A binder for this site must cover a helical surface of mixed chemistry, where greasy isoleucine, valine and alanine side chains lie among serines, asparagines and charged groups. Burying the nonpolar atoms is generally favourable, but each polar group stripped of water needs a new partner. The target is a Methanosarcina protein containing a group II intron maturase-specific domain, and the binder is a 117-residue nanobody.

Target sequence, possibly one domain of the protein: MILSKEWINSDRVEAVLDVVGLEFNKEKTYVGNAVNGFEFVGFYFQEIIDENGLERNIKIIPTEGSIEKVIEIIESIVSAEKSNFDDKNKNRAYNSIIKNISKVLDPWVNYYKHTDYAAGLERIEQSVNKRIKEFT

Starting nanobody: QVQLVESGGGLVQPGGSLRLSCAASRSIDKGYLMGWYRQAPGKERESVASHYLYGYLLYADSVKGRFTISRDNAKNTVYLQMNSLKPEDTAVYYCTTFNTRTGERSWGQGTQVTVSS

Computed backbone of the complex, before any changes:
């Protein structure tokens, strides 16, 4: 999908697309309809008006599907690692789980680093914290 | 219960390659997580490669870039392609499954991999 250069904050859109190796088509530009919101390559784009009502901006966040997928992967890591160790290995299983969760989360954060991802990350971290408390 | 049978282990020179196979006794689908672990003499068993939900792959840092896990659900088989082998890779390699629907884990009996000149 090609986004219009006419959007306010097109530099933010370009920064997000650079993470995934995409760029504007210099010979063709298509205007995306961001008023109602749309998804593209795991990002949700929606036009907003700033708090003063004077400027058009674009909200860019992770999709709900991306957040849910990561949560499901993390839950499966915890469940699989718990079945892999007994009570004698509890601390080692805990450390393995934390390490594997980081290997999932670090790329996710890097993918979304130029977006408003804080709320999505908070949801993921709440799920992680809940599962980790089950070890203590 | 899933029964797992590993094959493809053996003796190989440093820098060589091996491909391990793990045949499952019943159909494996997207709800099964698959993995390879290894245990060297005097060391604790460690994860080598894991195939999680949505095709998400995790590798131990020591094998990243050299080993590749893959699965063929039609053949009920998971593979570990091991390239650029080092003496440190010498271990018994175990295939394992985890059924995300039942919580059941199964292990193979292991296959020996020895990297030595």
């Amino acid at each position: 999908m090609i986004l219009s250069k006419e959007w306010i904050n097109s530099d933010r859109v370009e920064a997000v697309l650079d993470v995934v190796g995409l760029e504007f088509n210099k010979e063709k530009t298509y205007v995306g309809n961001a008023v109602n919101g749309f998804e593209f390559v795991g990002f949700y784009f929606q036009e907003i008006i700033d708090e003063n009502g004077l400027e058009r901006n674009i909200k860019i966040i992770p999709t709900e599907g991306s957040i849910e997928k990561v949560i499901e992967i993390i839950e499966s890591i915890v469940s699989a690692e718990k079945s892999n160790f007994d009570d004698k290995n509890k601390n080692r299983a805990y450390n393995s789980i934390i390490k594997n969760i980081s290997k999932v989360l670090d790329p996710w954060v890097n993918y979304y680093k130029h977006t408003d991802y804080a709320a999505g990350l908070e949801r993921i971290e709440q799920s992680v914290n809940k599962r980790i408390k089950e070890f203590t | 219960q899933v029964q797992l049978v590993e094959s493809g282990g053996g003796l190989v020179q440093p820098g060589g390659s091996l491909r391990l196979s793990c045949a499952a006794s019943r159909s494996i689908d997207k709800g099964y997580l698959m993995g390879w672990y290894r245990q060297a003499p005097g060391k604790e068993r460690e994860s080598v490669a894991s195939h999680y939900l949505y095709g998400y792959l995790l590798y131990a840092d020591s094998v990243k870039g050299r080993f590749t896990i893959s699965r063929d659900n039609a053949k009920n088989t998971v593979y570990l392609q091991m390239n650029s082998l080092k003496p440190e890779d010498t271990a018994v390699y175990y295939c394992t499954t985890f059924n995300t629907r039942t919580g059941e884990r199964s292990w193979g009996q292991g296959t020996q991999v020895t990297v030595s000149s």

All structures and binding changes here are computed predictions, not laboratory measurements. Numbering runs sequentially along each chain, without an antibody scheme. Each candidate makes replacements in the incumbent, the best nanobody so far, whose binding loops are CDR1, CDR2 and CDR3.

Problem: True or false: the Leu58Glu, Arg105Ser candidate is predicted to bind less tightly than the starting design.

Solution: True, far less tightly, and no reliable complex emerges. In the starting design, CDR2's Leu58 rests against target Asn100 and Lys103, while CDR3's Arg105 hydrogen-bonds to target Ser83 and the Ala80 backbone. Serine probably lacks arginine's reach, and glutamate puts charge where leucine offers nonpolar surface. Either could be responsible.

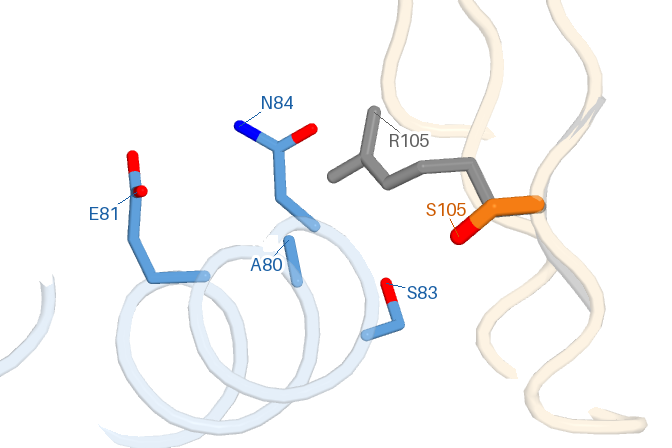
Arg105Ser overlaid on the earlier pose, with the old side chain gray, the new one orange, and target Ala80, Ser83 and Asn84 blue. Throughout, dashed lines are the polar contacts of just the one model drawn; the description keeps to bonds found in a majority of the models.

Problem: Is Tyr52Met with Tyr54Ser a predicted improvement over the incumbent?

Solution: No, it is a large step backward, with no dependable binding arrangement. In the incumbent's CDR2, Tyr52 touches target Ile77, and Tyr54 lies against target Lys69, Glu72 and Ile73, hydrogen-bonding to Glu72. Removing both rings plausibly leaves too little surface to cover the helix.

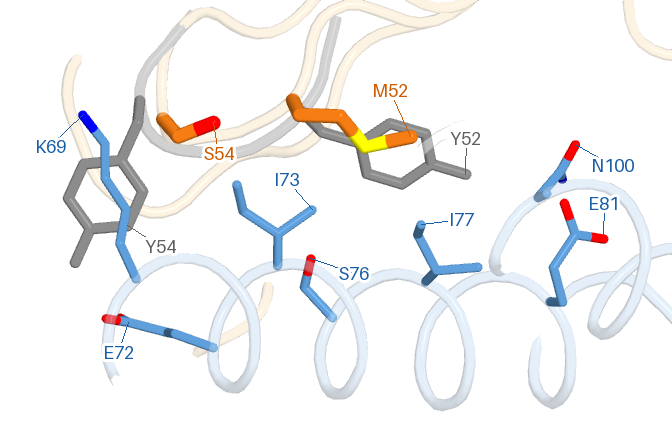
Tyr52Met and Tyr54Ser on the earlier pose, with target Lys69, Glu72, Ile73 and Ile77.

Problem: Does Tyr54Trp with Arg105Tyr favour or disfavour modelled binding?

Solution: It strongly disfavours it, leaving the nanobody's placement uncertain. Tryptophan may be too bulky beside target Glu72 and Ile73, and tyrosine's single hydroxyl may substitute poorly for arginine's several hydrogen-bond donors near target Ala80 and Ser83.

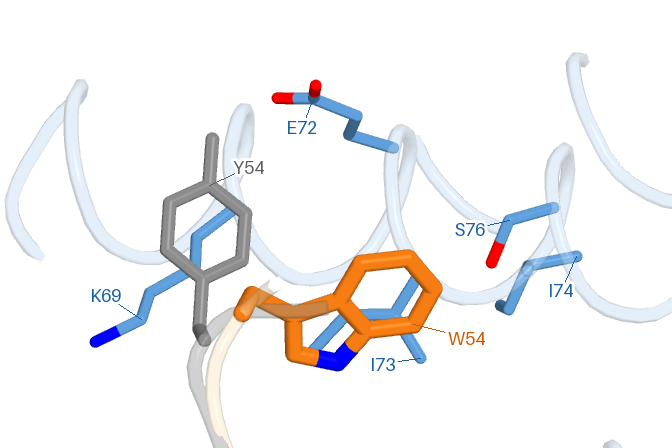
Tyr54Trp on the earlier pose, beside target Lys69, Glu72 and Ile73.

Problem: How is predicted binding affected by Tyr54His with Tyr56Phe?

Solution: Positively, and this candidate becomes the incumbent. Histidine, a smaller polar ring, keeps tyrosine's packing and its hydrogen bond to target Glu72. Nearby in CDR2, Phe56 still covers target Ile73 and Val104 but gives up a hydrogen bond to the target's Lys103 backbone. Binder Tyr52 gains contact with target Ser76. The loop may fit more snugly, though neither replacement can be credited alone.

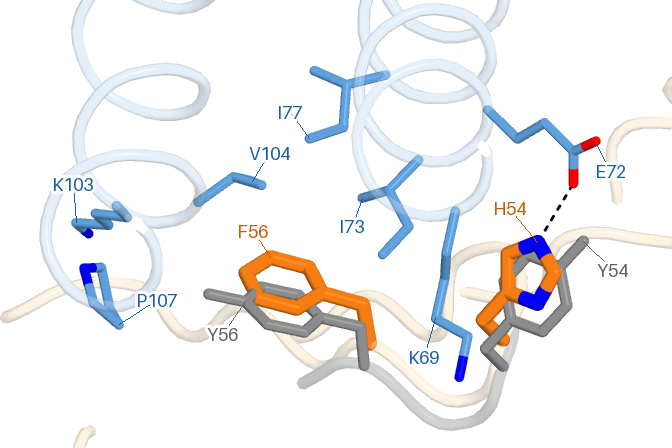
Tyr54His and Tyr56Phe with target Glu72, Ile73, Lys103 and Val104.

Problem: True or false: Phe56Tyr with Arg105Gln weakens predicted binding relative to the incumbent.

Solution: True, it weakens it. Tyr56 regains the bond to the target's Lys103 backbone, and binder Leu58 picks up target Ile77. However, the incumbent's Arg105 hydrogen-bonds to target Ala80, Ser83 and Asn84, whereas glutamine holds only Ser83. That thinner network is the likelier cost.

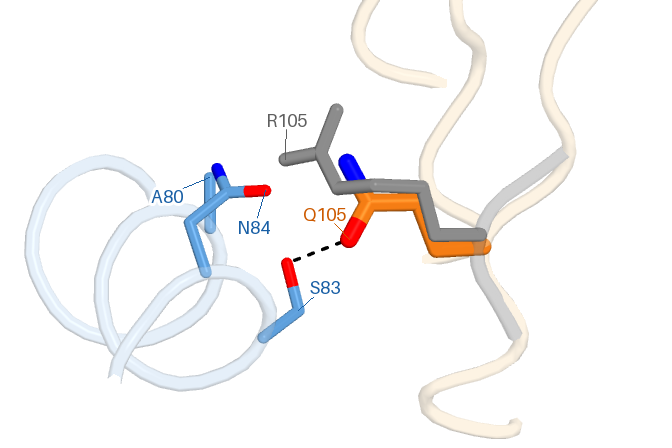
Arg105Gln with target Ala80, Ser83 and Asn84.

Problem: Is the Phe98Tyr, Arg105Gln candidate expected to improve on the incumbent?

Solution: No, it falls far behind and cannot be placed with confidence. The incumbent's Phe98, in CDR3, lies over target Ser79, Ala80 and Ser83. Losing arginine's hydrogen bonds on the same stretch may hurt again, but this pair cannot reveal what the added hydroxyl does alone.

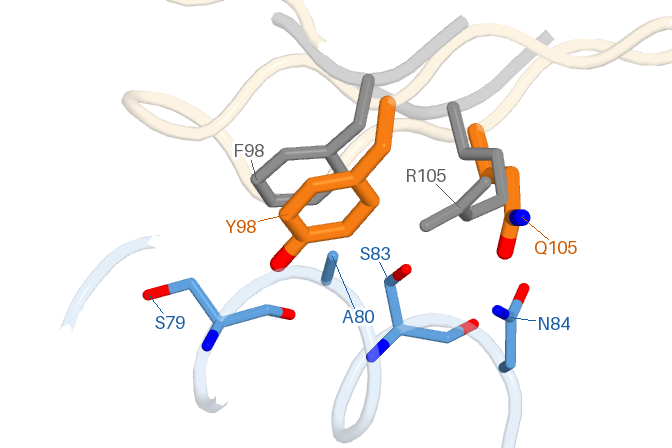
Phe98Tyr and Arg105Gln on the earlier pose, with target Ser79, Ala80, Ser83 and Asn84.

Problem: Do Tyr52Phe and His54Gln together favour or disfavour computed binding?

Solution: They disfavour it heavily, and no trustworthy complex results. Phenylalanine retains the ring that meets target Ser76 and Ile77, dropping only the hydroxyl. Glutamine can hydrogen-bond but lacks the aromatic face that histidine sets against target Lys69, Glu72 and Ile73, which may be the greater loss.

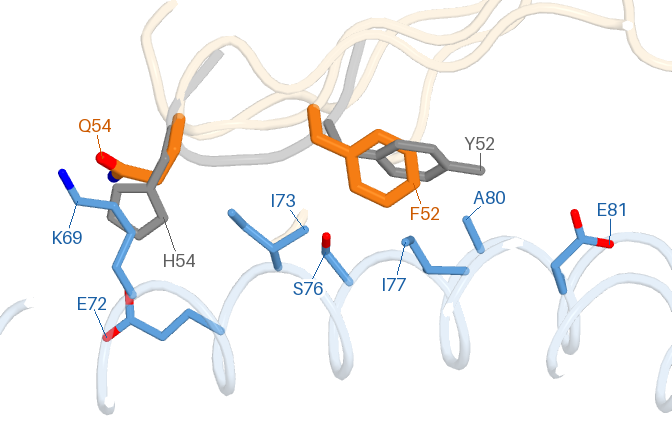
Tyr52Phe and His54Gln on the earlier pose, with target Glu72, Ile73, Ser76 and Ile77.

Problem: How do Leu33Ser and His54Glu affect modelled binding?

Solution: Very negatively, with no convincing fit to inspect. Serine shrinks the CDR1 side chain that touches target Ser76. Glutamate brings a negative charge to where histidine bonds with target Glu72, so repulsion is a reasonable suspect.

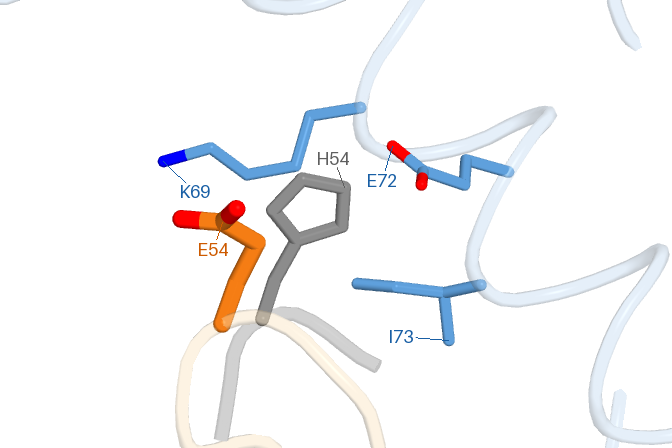
His54Glu with target Lys69, Glu72 and Ile73.

Problem: True or false: the Tyr52Lys, Arg105Gln candidate is expected to bind less tightly than the incumbent.

Solution: True, and it also docks differently. Position 52 leaves target Ser76 and Ile77, with lysine instead touching target Ile48 and hydrogen-bonding to the backbones of target Val35 and Glu47. Gln105 bonds to target Asn36 in place of arginine's partners. These new contacts may simply reflect a poorer fit at the original site.

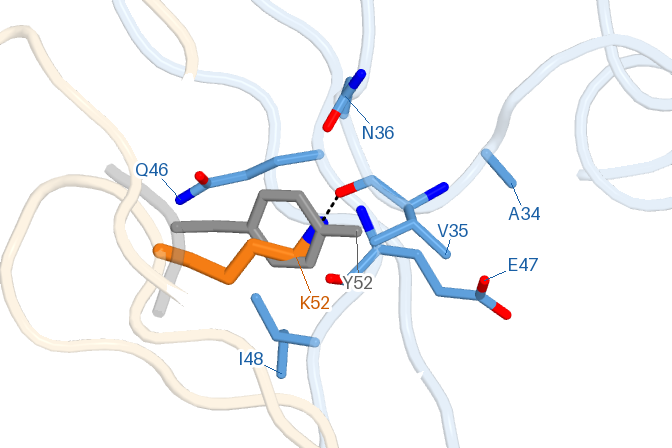
Tyr52Lys, with the old binder laid onto the new pose, near target Val35, Glu47 and Ile48.

Problem: Does His54Glu with Tyr59Gln improve on the incumbent's predicted binding?

Solution: No, it is a major setback, and the docking is unresolved. CDR2's Tyr59 only grazes target Lys103 in the incumbent, so suspicion again falls on exchanging histidine's ring for an acid next to target Glu72.

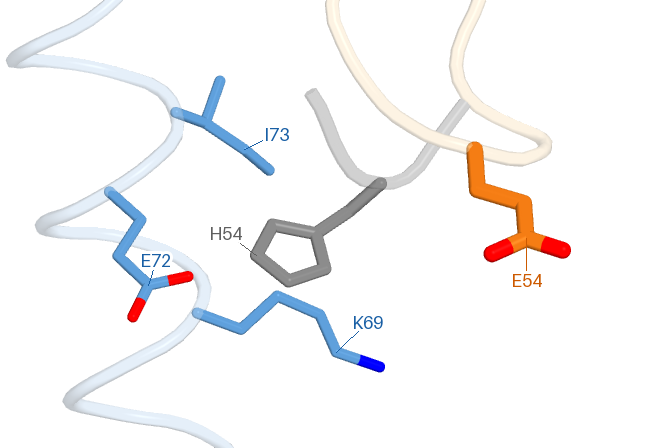
His54Glu on the earlier pose, near target Lys69, Glu72 and Ile73.

Problem: Is predicted binding favoured or disfavoured by Leu58Val with Arg105Tyr?

Solution: Strongly disfavoured, with no settled placement. The shorter valine may fall short of leucine's partners, target Asn100 and Lys103, while tyrosine probably cannot reproduce arginine's bonds to target Ala80, Ser83 and Asn84.

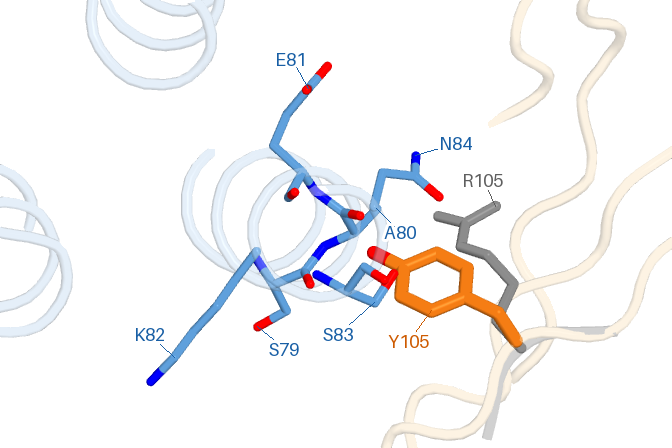
Arg105Tyr on the earlier pose, beside target Ala80, Ser83 and Asn84.

Problem: How is computed binding affected by Leu33Ile with Tyr52Glu?

Solution: Hardly at all, so the incumbent stays. Isoleucine keeps leucine's contact with target Ser76, while Glu52 merely brushes target Ser76 and Ile77. Extra packing may compensate: binder Glu44, Phe56 and Leu58 gain it against target Arg92, Lys103 and Ile77, respectively. A ring at position 52 thus appears dispensable here.

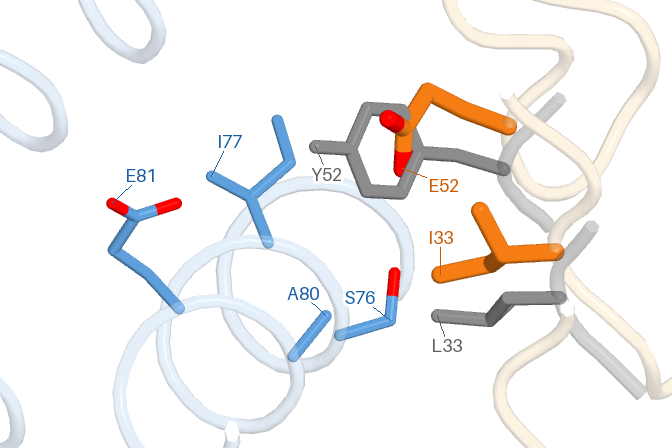
Leu33Ile and Tyr52Glu with target Ser76, Ile77, Ala80 and Glu81.

Problem: True or false: Tyr52Arg with Phe98Trp loosens modelled binding compared with the incumbent.

Solution: True, by a wide margin, and no credible complex appears. Tryptophan may crowd target Ser79, Ala80 and Ser83, where phenylalanine fits. Arginine, like lysine earlier, may be a poor match for target Ser76 and Ile77, although neither is tested alone.

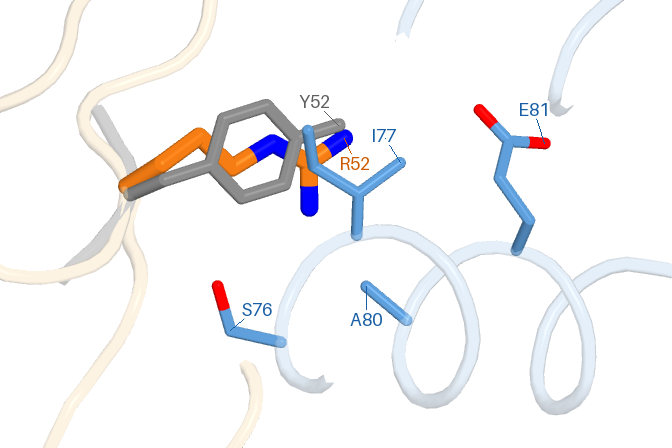
Tyr52Arg on the earlier pose, with target Ser76, Ile77, Ala80 and Glu81.

Problem: Is Leu33Val with Phe98Tyr a predicted improvement over the incumbent?

Solution: Yes, and both replacements are carried forward. Valine meets target Ala80 instead of Ser76, plausibly a better nonpolar match, and Tyr98 keeps phenylalanine's contacts with target Ser79, Ala80 and Ser83. Binder Leu53 loses contact with target Glu72, and binder Asp61 loses its salt bridge to target Lys103, so the contacts do not fully explain the gain. Tyr98's earlier poor showing alongside Gln105 evidently depends on context.

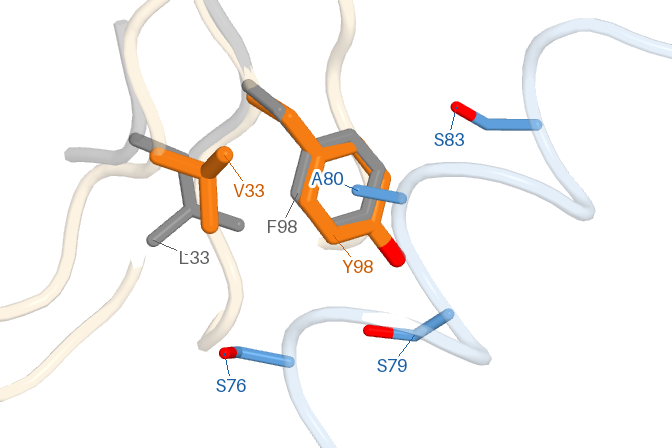
Leu33Val and Phe98Tyr with target Ser76, Ser79, Ala80 and Ser83.

Problem: Does Gly103Lys with Arg105Gln favour or disfavour predicted binding?

Solution: It disfavours it. The binder's position 103, in CDR3, makes no lasting target contact with either side chain. Gln105 bonds to target Ser83 and Asn84 but loses arginine's Ala80 backbone bond and its packing against Asn84. Binder Asp61 regains its salt bridge and binder Tyr98 bonds to target Ser79, apparently without compensating. Losing glycine's flexibility could also matter.

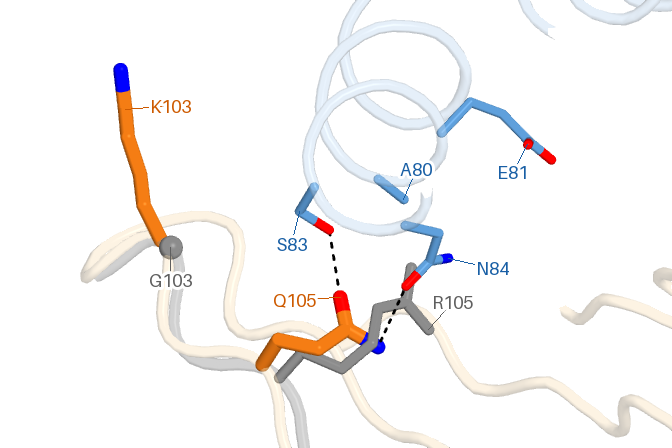
Gly103Lys and Arg105Gln with target Ala80, Ser83 and Asn84.

Problem: How does modelled binding respond to Met34Val with Phe56Tyr?

Solution: It stays about level, and the incumbent is kept. Neither side chain at CDR1 position 34 steadily touches the target. Tyr56 preserves phenylalanine's packing against target Ile73, Ile77 and Val104 and bonds to the backbone of target Lys103, whose salt bridge with binder Asp61 returns. The added hydrogen bond may only repay the cost of taking the hydroxyl out of water.

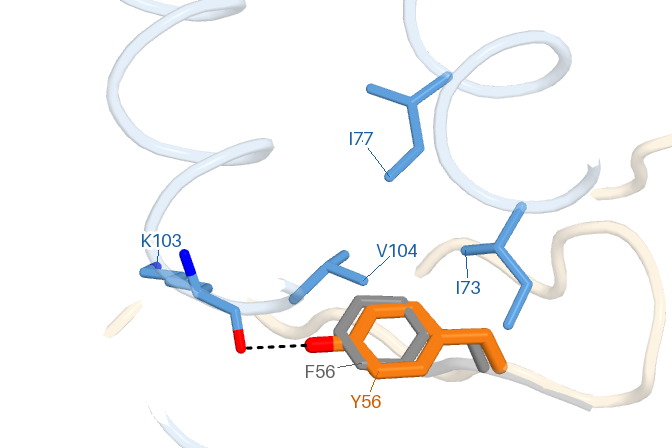
Phe56Tyr with target Ile73, Ile77, Lys103 and Val104.

The best design overall carries Leu33Val, Tyr54His, Tyr56Phe and Phe98Tyr. It is predicted to bind far better than the starting nanobody, with moderate confidence in its interface.

Final sequence: QVQLVESGGGLVQPGGSLRLSCAASRSIDKGYVMGWYRQAPGKERESVASHYLHGFLLYADSVKGRFTISRDNAKNTVYLQMNSLKPEDTAVYYCTTYNTRTGERSWGQGTQVTVSS

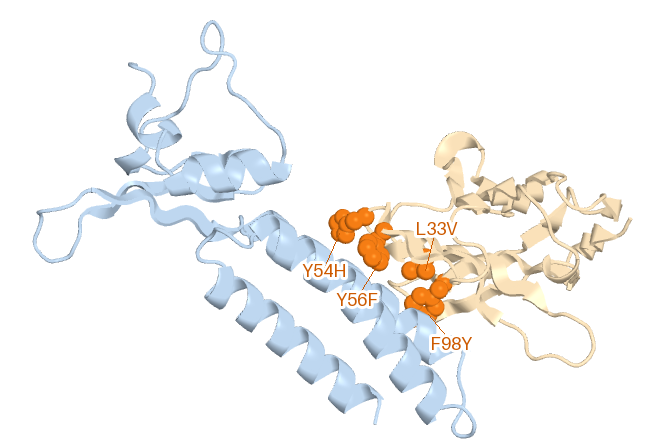
The final complex, with the target pale blue, the binder pale orange, and side chains that differ from the start as orange spheres.

The predictions favour an interface carried mainly by CDR2 and CDR3, although paired replacements make each preference an inference. In CDR2, they favour a compact hydrogen-bonding ring, histidine, at 54 beside target Glu72; phenylalanine or tyrosine at 56 over target Ile73, Ile77 and Val104; and leucine at 58 against target Asn100 and Lys103. In CDR3, they favour tyrosine at 98, paired with CDR1's valine at 33 around target Ala80, and arginine at 105 to bond with target Ala80, Ser83 and Asn84. Framework Tyr37, Glu44 and Asp61 add polar links to target Asn84, Arg92 and Lys99, respectively, though their importance is untested.

Every candidate that replaces binder Arg105 or Leu58 fares worse, as does every one with serine, glutamine, glutamate or tryptophan at 54. Position 52 can tolerate glutamate, but positive charge there, tryptophan at 98 and serine at 33 are all suspect. Overall, the predictions favour modestly sized rings along the helices, with a long hydrogen-bond donor retained at binder position 105.